The target is a barstar domain-containing protein from Enterococcaceae, or possibly a single domain of it. Barstar itself is known as the inhibitor of the ribonuclease barnase.

Target sequence: MKNQIKRISLQEESKIKSELRIEGYFVTEINATALTDDKTYLAEMKRAFEYNGNIENFNWLDDVMTDLYWLKNDKGYILFINNAQSIVYPYPENAPNNFSRVLFWMEFWEEEVENVVMGGKKKKFDVYLVY

The binder is a 121-residue nanobody, starting from this sequence: QVQLVESGGGLVQAGGSLRLSCAASGFNFSRIDAHWYRQAPGKEREWVAAIDAERDTTHYADSVKGRFTISRDNAKNTVYLQMNSLKPEDTAVYYCNVWEITDDGIINIYWGQGTQVTVSS

Backbone model:
């Protein structure tokens, strides 16, 4: 299994989302233009992945994103990032941290989960950058 | 085979200039987005500048705007970072980072080995 980032057009998005939902993946989305600082980034990821607790920093967010047990999904997770040009290029001082966190979560579910979690199972974590 | 090689680092006095180069081989150069990152000792790696697949679109971190210029030469498969008005705070290892977009839209991300820049006061 190899987790991937894929660039797609807005025109393709609806069909791909529908197909992935039919296949049984957890499909969610964020709007990159809403990510204006650390606080909004944390809030958007919390909302998108349906986490009900507090997240006060990026280390805590990483713990949440490498868990996801409350989603009860055996196949995996698909994140659509709308207006993706805003997350790939810097928005204020947080841009590099924002995207490298996503890369870390993708790598965790692709490989590292089996090394660090007893009984851990690899899952898909794909990212679609919508332009 | 894919390869990124940075060069141009060195020791320079504050107020001086350096030009970094990133020679990128094994890529379709018209399909890459290029970035410069830097990492100072004991700090997280931070993004510095980007140039997308279209030559005209460049982006900069606030800390380097007006002082640094990213550019590329497609004939030489090389990305540049011109660094002017250097400050001791710019001291770091500078890394080239390339995003390759394949025909089917997959993004592959590659890192260079880094080149040291030291700015003395």
């Amino acid at each position: 299994m190899k987790n991937q980032i894929k660039r797609i057009s807005l025109q393709e998005e609806s069909k791909i989302k529908s197909e992935l939902r039919i296949e049984g993946y957890f499909v969610t989305e964020i709007n990159a233009t809403a990510l204006t600082d650390d606080k909004t980034y944390l809030a958007e990821m919390k909302r998108a992945f349906e986490y009900n607790g507090n997240i006060e920093n990026f280390n805590w967010l990483d713990d949440v994103m490498t868990d996801l047990y409350w989603l009860k999904n055996d196949k995996g997770y698909i994140l659509f990032i709308n207006n993706a040009q805003s997350i790939v290029y810097p928005y204020p001082e947080n841009a590099p941290n924002n995207f490298s966190r996503v890369l870390f979560w993708m790598e965790f579910w692709e490989e590292e989960v089996e090394n660090v979690v007893m009984g851990g199972k690899k899952k898909k974590f794909d990212v679609y950058l919508v332009y | 085979q894919v390869q990124l090689v940075e060069s141009g680092g060195g020791l320079v006095q504050a107020g001086g200039s350096l030009r970094l180069s990133c020679a990128a081989s094994g890529f379709n150069f018209s399909r890459i987005d290029a970035h410069w990152y830097r990492q100072a000792p004991g700090k997280e790696r931070e993004w510095v500048a980007a140039i997308d697949a279209e030559r005209d679109t460049t982006h900069y971190a606030d800390s380097v705007k007006g002082r640094f210029t990213i550019s590329r030469d497609n004939a030489k498969n090389t990305v540049y970072l011109q660094m002017n008005s250097l400050k001791p705070e710019d001291t770091a290892v500078y890394y080239c980072n390339v995003w390759e977009i394949t025909d089917d839209g997959i993004i592959n991300i590659y890192w260079g080995q880094g080149t040291q820049v030291t700015v003395s006061s």

The site takes in a target strand running from Q4 to R7, the strand residue L129, helical residues including V88, F99 and L103, and a loop carrying Y89 and P90. Numbering runs sequentially along each chain, without an antibody scheme. Every structure and outcome here is computed, and none rests on measured affinity. Each round mutates the best nanobody so far, the parent sequence, and is judged against it.

Round 1: What happens when CDR3 takes W99->Y and D104->E together? W99 rests against target V88 and F99, while D104 only grazes target K6.

Prediction: The pair is strongly damaging, and the model finds no reliable binding position. Tyrosine may cover the hydrophobic patch less fully than tryptophan, but the effects of the two mutations cannot be separated.

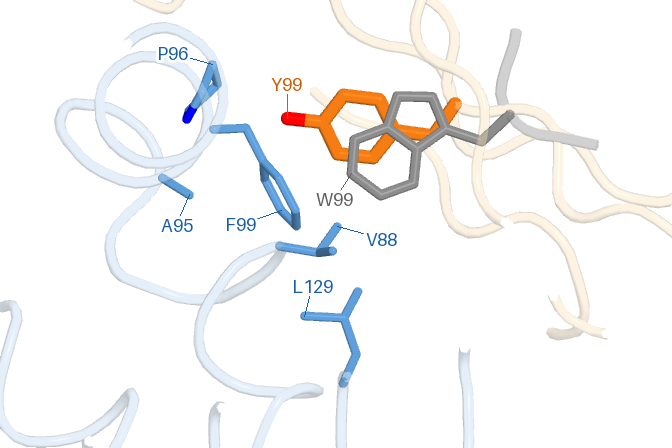
W99->Y near target V88, F99 and L129, with the old side chain in gray, the new one in orange and target residues in blue. In every panel, a dashed line is a polar contact in that particular model; the text counts only contacts that most of the models share.

Round 2: How does the nanobody respond to H59->M with G105->I? H59 in CDR2 lies against target Y89, and the backbone of G105 in CDR3 hydrogen-bonds to that of target R7.

Prediction: This is expected to be a weaker binder, with an uncertain placement on the target. Losing the histidine ring or crowding the loop with a branched side chain could each be responsible.

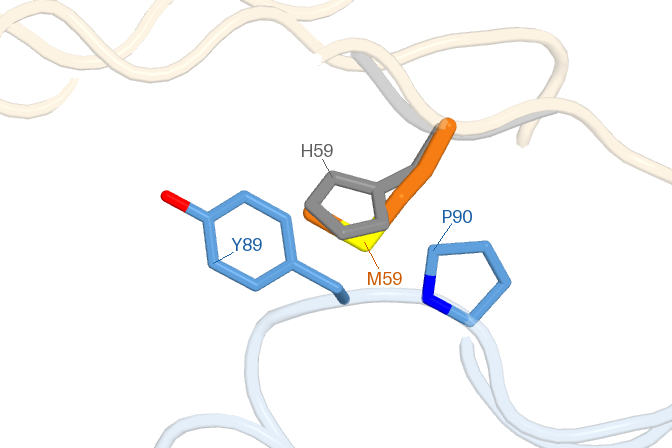
H59->M beside target Y89 and P90, with the variant overlaid on the parent's pose.

Round 3: What about H59->M alone, changing just this neighbor of target Y89?

Prediction: It is computed to be unfavorable, again without a dependable pose. Methionine is thus enough to cause a loss, perhaps because a flexible chain supports the tyrosine less well than a flat ring does.

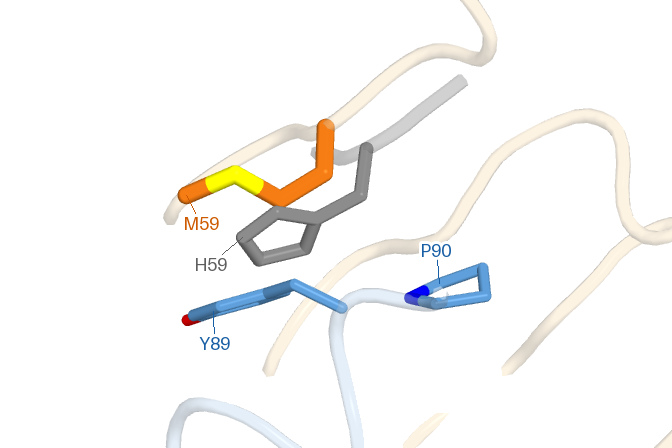
H59->M with target Y89 and P90.

Round 4: What does D52->W do in CDR2, where the aspartate touches target Y89?

Prediction: The result is a much poorer predicted binder, for which no convincing pose emerges. Tryptophan is far larger than aspartate and may not fit among the nanobody residues already surrounding the tyrosine.

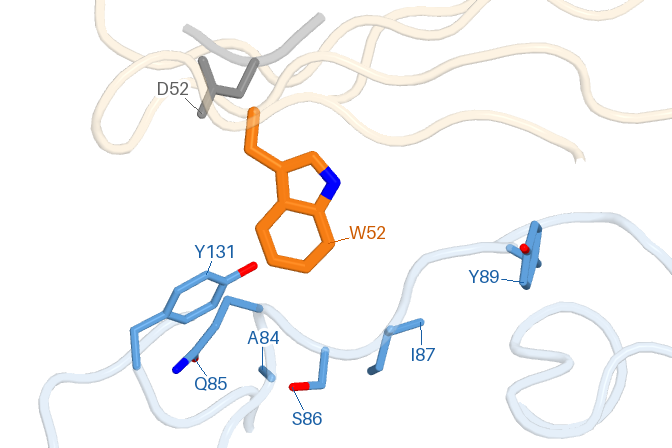
D52->W near target Q85, S86, I87, Y89 and Y131.

Round 5: How do D103->E and G105->D fare in CDR3? D103 has no lasting contact with the target, and G105 makes its backbone hydrogen bond to target R7.

Prediction: The pair is advantageous, and the variant becomes the parent sequence. D105 keeps the backbone bond, nestles against target K6 and R7, and forms a salt bridge with R7, while E103 stays clear of the target. Nanobody W47 also replaces D52 in contact with target Y89. An acid beside a basic stretch of strand is a plausible explanation, though neither mutation is tested alone.

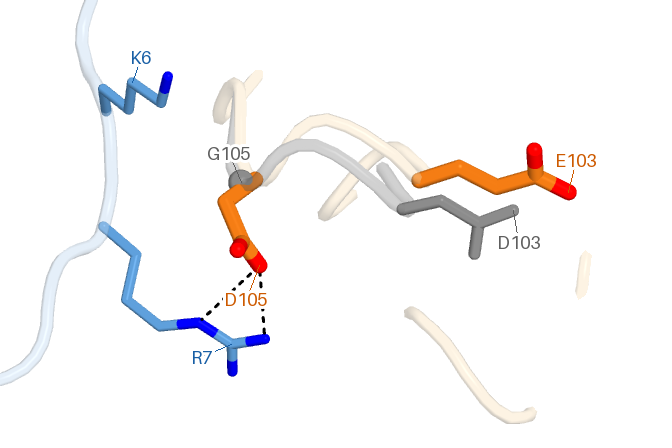
G105->D and D103->E, with target K6 and R7.

Round 6: Does A53->L matter, at a CDR2 position with no consistent target contact?

Prediction: It brings a predicted gain and is carried forward. Leucine makes no steady contact either, but its neighbor E54 now forms a salt bridge with target R7. The larger side chain may work indirectly, settling CDR2 so that the glutamate reaches the arginine.

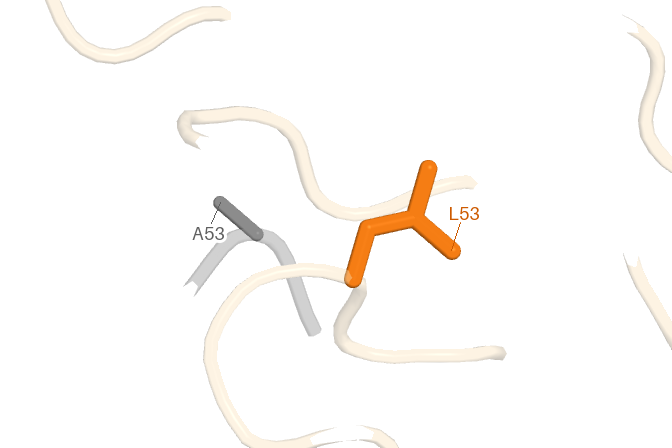
A53->L, with no target residue near enough to show.

Round 7: What follows from I101->L in CDR3, where the isoleucine leans on target R7?

Prediction: This is expected to be a far weaker binder. Leucine still touches R7, but the arginine loses its salt bridge to nanobody E54 and its close packing with D105. Nanobody Y37 reaches target N97 and the positive R31 no longer sits near R7, without making up the difference. Isoleucine's branching close to the backbone may help hold the arginine among its partners.

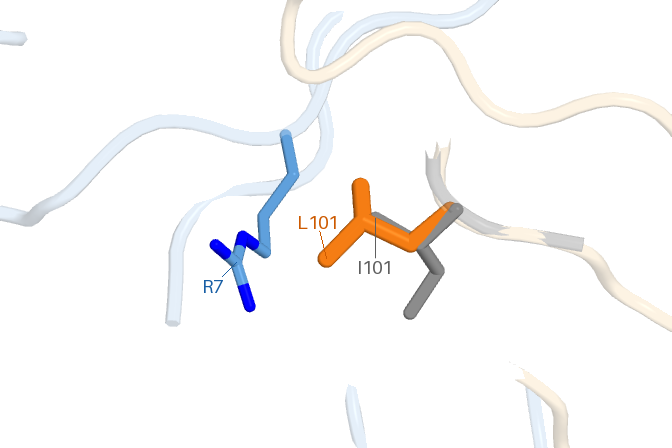
I101->L against target R7.

Round 8: What is the effect of I109->V? In the parent sequence, this CDR3 isoleucine meets the target helix at F99 and L103.

Prediction: The mutation is damaging. Valine keeps the contact with L103 but loses F99, while nanobody W47 picks up target N97. Being one carbon shorter, valine probably leaves this hydrophobic surface underfilled.

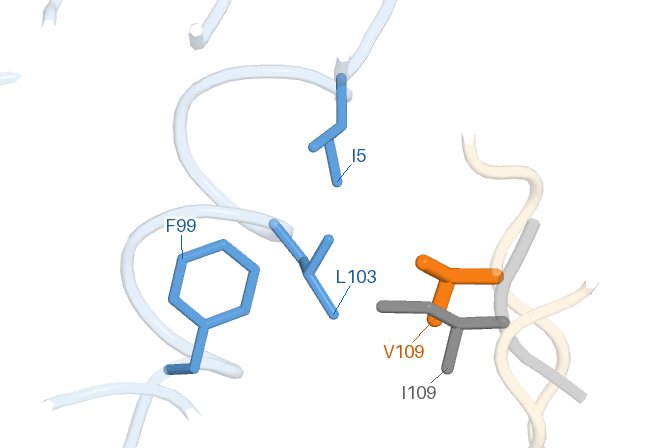
I109->V among target I5, F99 and L103.

Round 9: How does F29->H play out, given that this CDR1 phenylalanine has no stable contact with the target?

Prediction: It is computed to be highly unfavorable. Histidine does not engage the target either, yet the bridge from nanobody E54 to target R7 disappears, and nanobody R45 gains a backbone hydrogen bond to target N97. Phenylalanine here often anchors CDR1 in the nanobody core, so a polar ring might unsettle the nearby loops.

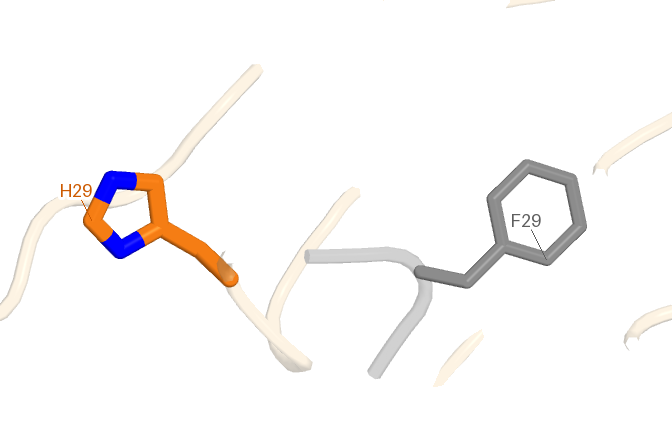
F29->H, with the parent overlaid on the new pose and no target residue within range.

Round 10: What if A34->E accompanies I101->L? A34 in CDR1 has no regular target contact, and I101 lies along target R7.

Prediction: The combination is a poorer predicted binder. E34 stays off the target and L101 still touches R7, but the E54 salt bridge is again lost, as is the contact between nanobody W47 and target Y89. Nanobody R31 parts from R7, while D62 comes up against the similarly negative target E93. The loss is milder than with I101->L alone, for reasons the contacts do not reveal.

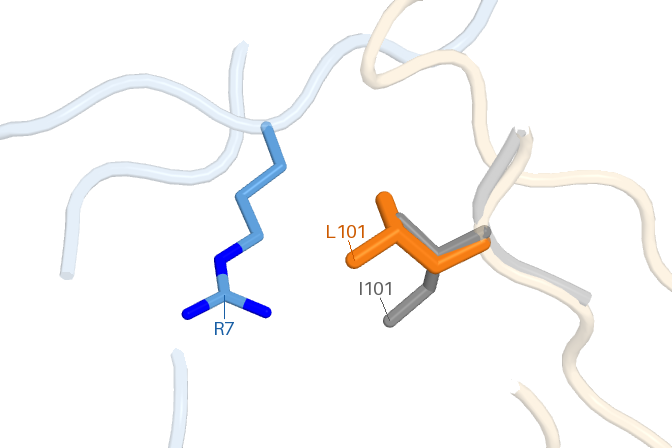
I101->L next to target R7.

Round 11: What comes of R31->I in CDR1, where the nanobody's arginine sits close to target R7, also positively charged?

Prediction: This is expected to be a stronger binder, and it takes over as the parent sequence. I31 makes no lasting target contact, so relief of charge repulsion is the likeliest reason. Nanobody D52 gains a hydrogen bond to target Y89, and I109 reaches target I5. The gain comes even though nanobody D62 approaches target E93 and D105 gives up its salt bridge and packing with R7.

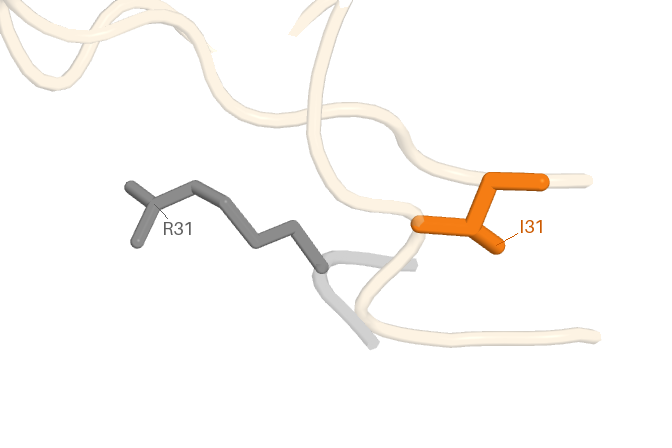
R31->I, with the parent superimposed on the new pose and no target residue close enough to draw.

Round 12: How does H59->V combine with I107->M? H59 touches target Y89, while I107 in CDR3 lies against target I5 and shares a backbone hydrogen bond with it.

Prediction: There is a large predicted loss, and the nanobody moves on the target. V59 now meets target Y131, and M107 leaves the strand to touch target F99 and make a backbone hydrogen bond to S100. The bond from nanobody D52 to Y89 also breaks. Both parts of the original grip are disturbed, and either mutation could be the cause.

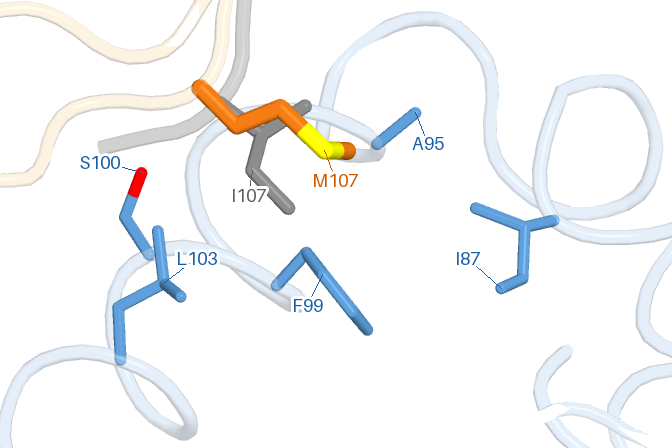
I107->M near target F99, S100 and L103, with the parent overlaid on the new pose.

Round 13: What does W99->A change, where the tryptophan spans target V88, F99 and L129?

Prediction: The mutation is severely damaging. Alanine keeps none of these contacts, and a new backbone hydrogen bond from nanobody R45 to target N97 does not compensate. Together with round 1, this suggests that the patch needs a broad hydrophobic ring.

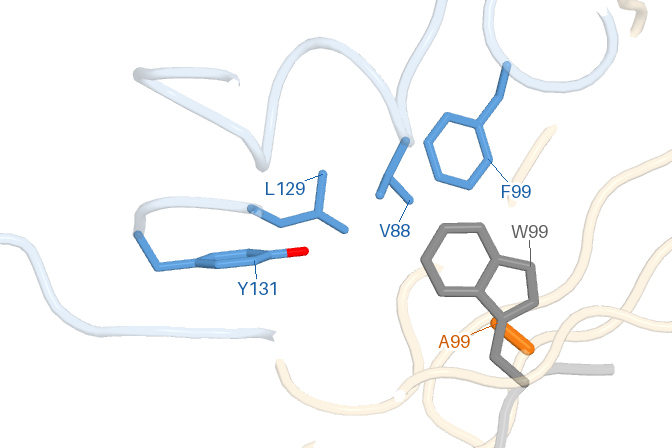
W99->A facing target V88, F99, L129 and Y131.

Round 14: What happens with D105->V and I107->L? The backbones of these residues hydrogen-bond to target R7 and I5, respectively, and I107 also rests against I5.

Prediction: The variant is a much poorer predicted binder and adopts a different pose. V105 lands on target L103, while L107 touches target F99 and forms a backbone hydrogen bond to S100. Both strand bonds are gone. The more hydrophobic loop may be drawn toward the helix, though the blame cannot be assigned to one mutation.

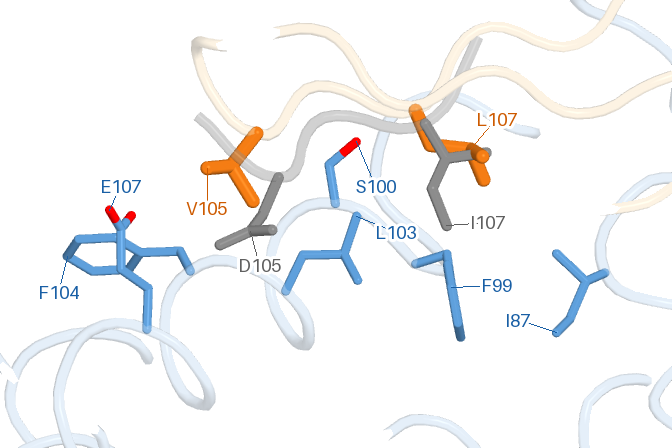
I107->L and D105->V near target F99, S100 and L103, with the parent superimposed on the new pose.

Round 15: Does I32->L make a difference in CDR1, where the isoleucine just brushes target R7?

Prediction: It is computed to be strongly unfavorable. Leucine's contact with R7 is equally faint, but the nanobody shifts, bringing I107 against R7 and breaking the hydrogen bond from D52 to target Y89. The mutated residue's own contacts do not explain this, and a change in CDR1 shape is one possibility.

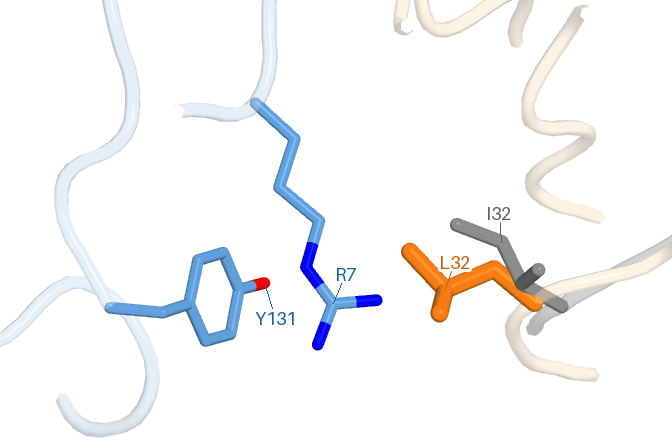
I32->L near target R7 and Y131.

Round 16: How does I107->T fare on its own, replacing the side chain that lies against target I5 beside their backbone hydrogen bond?

Prediction: This is expected to be a much weaker binder, and no trustworthy pose is found. Threonine keeps the branching near the backbone but is smaller and polar. With the methionine and leucine variants in mind, the position seems to need both isoleucine's shape and its hydrophobicity.

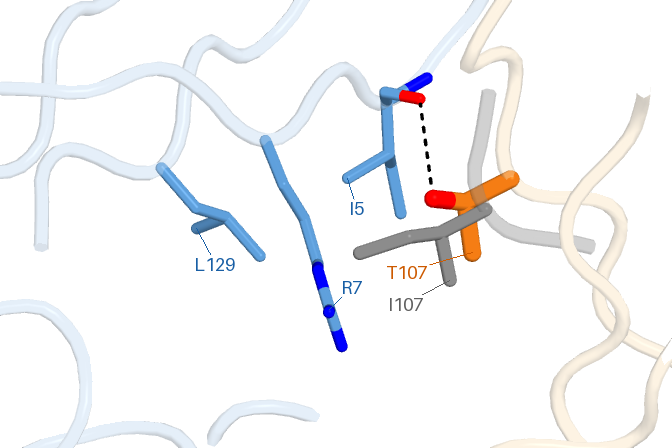
I107->T among target I5, R7 and L129.

Round 17: What is the result of D33->W in CDR1, where the aspartate touches and hydrogen-bonds to target Y89?

Prediction: The mutation gives a predicted loss. Tryptophan contacts target V88 instead, and Y89 loses its packing with nanobody H35 and A50 as well as its hydrogen bond to D52. The bulky ring appears to displace the tyrosine from a pocket that suits it.

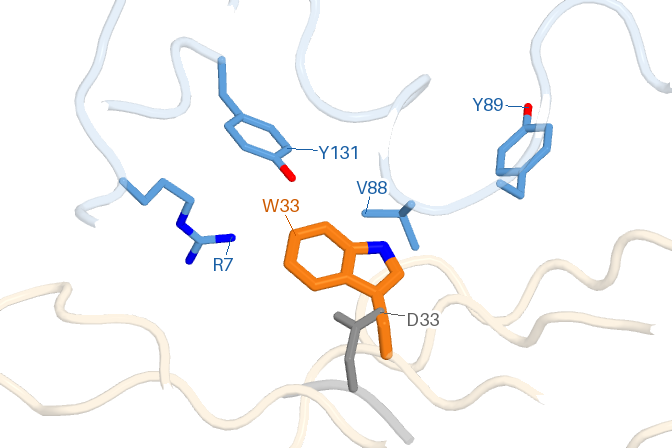
D33->W with target R7, V88, Y89 and Y131.

Round 18: What do A50->W and I106->W do together? A50 in CDR2 sits against target Y89, and I106 in CDR3 against target Q4 and K6.

Prediction: The pair is heavily damaging. W50 spreads over target V88, Y89 and P90, W106 adds target I5, and nanobody D105 regains its packing with R7. However, Y89 loses contact with nanobody D33 and H35, including the D33 hydrogen bond. Crowding of the tyrosine pocket may outweigh the added surface, although neither tryptophan is tested separately.

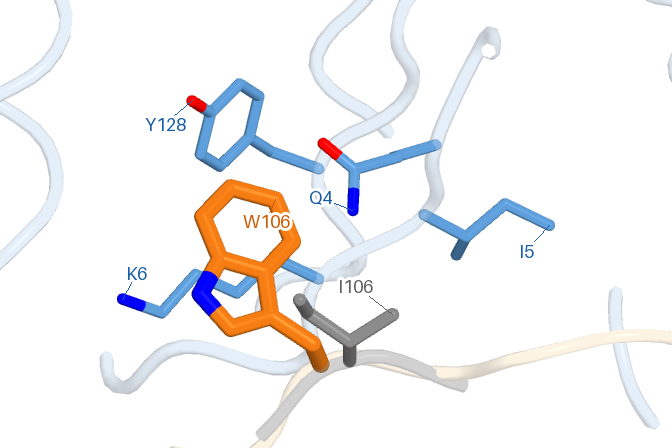
I106->W alongside target Q4, I5, K6 and Y128.

The best design overall comes from round 11 and carries R31->I, A53->L, D103->E and G105->D. It is a far better predicted binder than the starting nanobody, with a confidently modelled interface.

Final sequence: QVQLVESGGGLVQAGGSLRLSCAASGFNFSIIDAHWYRQAPGKEREWVAAIDLERDTTHYADSVKGRFTISRDNAKNTVYLQMNSLKPEDTAVYYCNVWEITEDDIINIYWGQGTQVTVSS

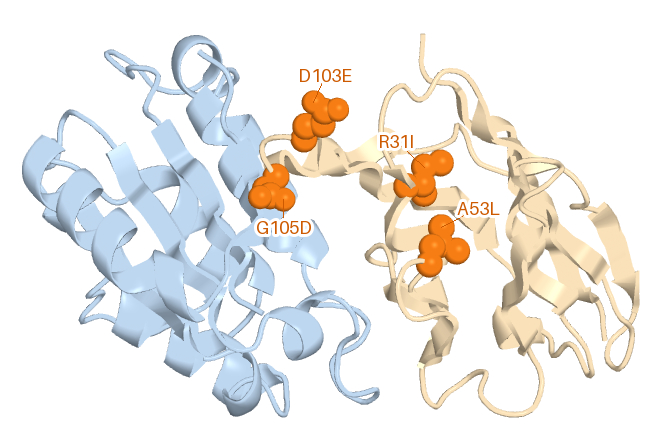
The whole final complex, with the target in pale blue, the nanobody in pale orange and the side chains that differ from the start as orange spheres.

The predictions favor a binder whose CDR3 pairs with the target strand, through backbone hydrogen bonds from positions 105 and 107 to target R7 and I5. They favor a large aromatic at nanobody position 99 to cover target V88, F99 and L129, and isoleucines at 101, 107 and 109, where even close substitutes fare poorly.

Target Y89 appears to want a snug, partly polar pocket, with hydrogen bonds from nanobody D33 and D52 and walls formed by H35, A50 and H59. Around target R7, the predictions favor acidic neighbors such as nanobody E54 and D105, and no positive charge at position 31. Nanobody E44 also pairs with target R101, and Y37 hydrogen-bonds to target N98.

The changes to avoid are bulky rings in the tyrosine pocket, smaller side chains over the hydrophobic patch, and anything that pulls CDR3 off the strand. Residues with little or no target contact deserve care too: the predictions favor keeping nanobody F29 and I32 and placing leucine at 53, probably because they shape the loops that meet the target.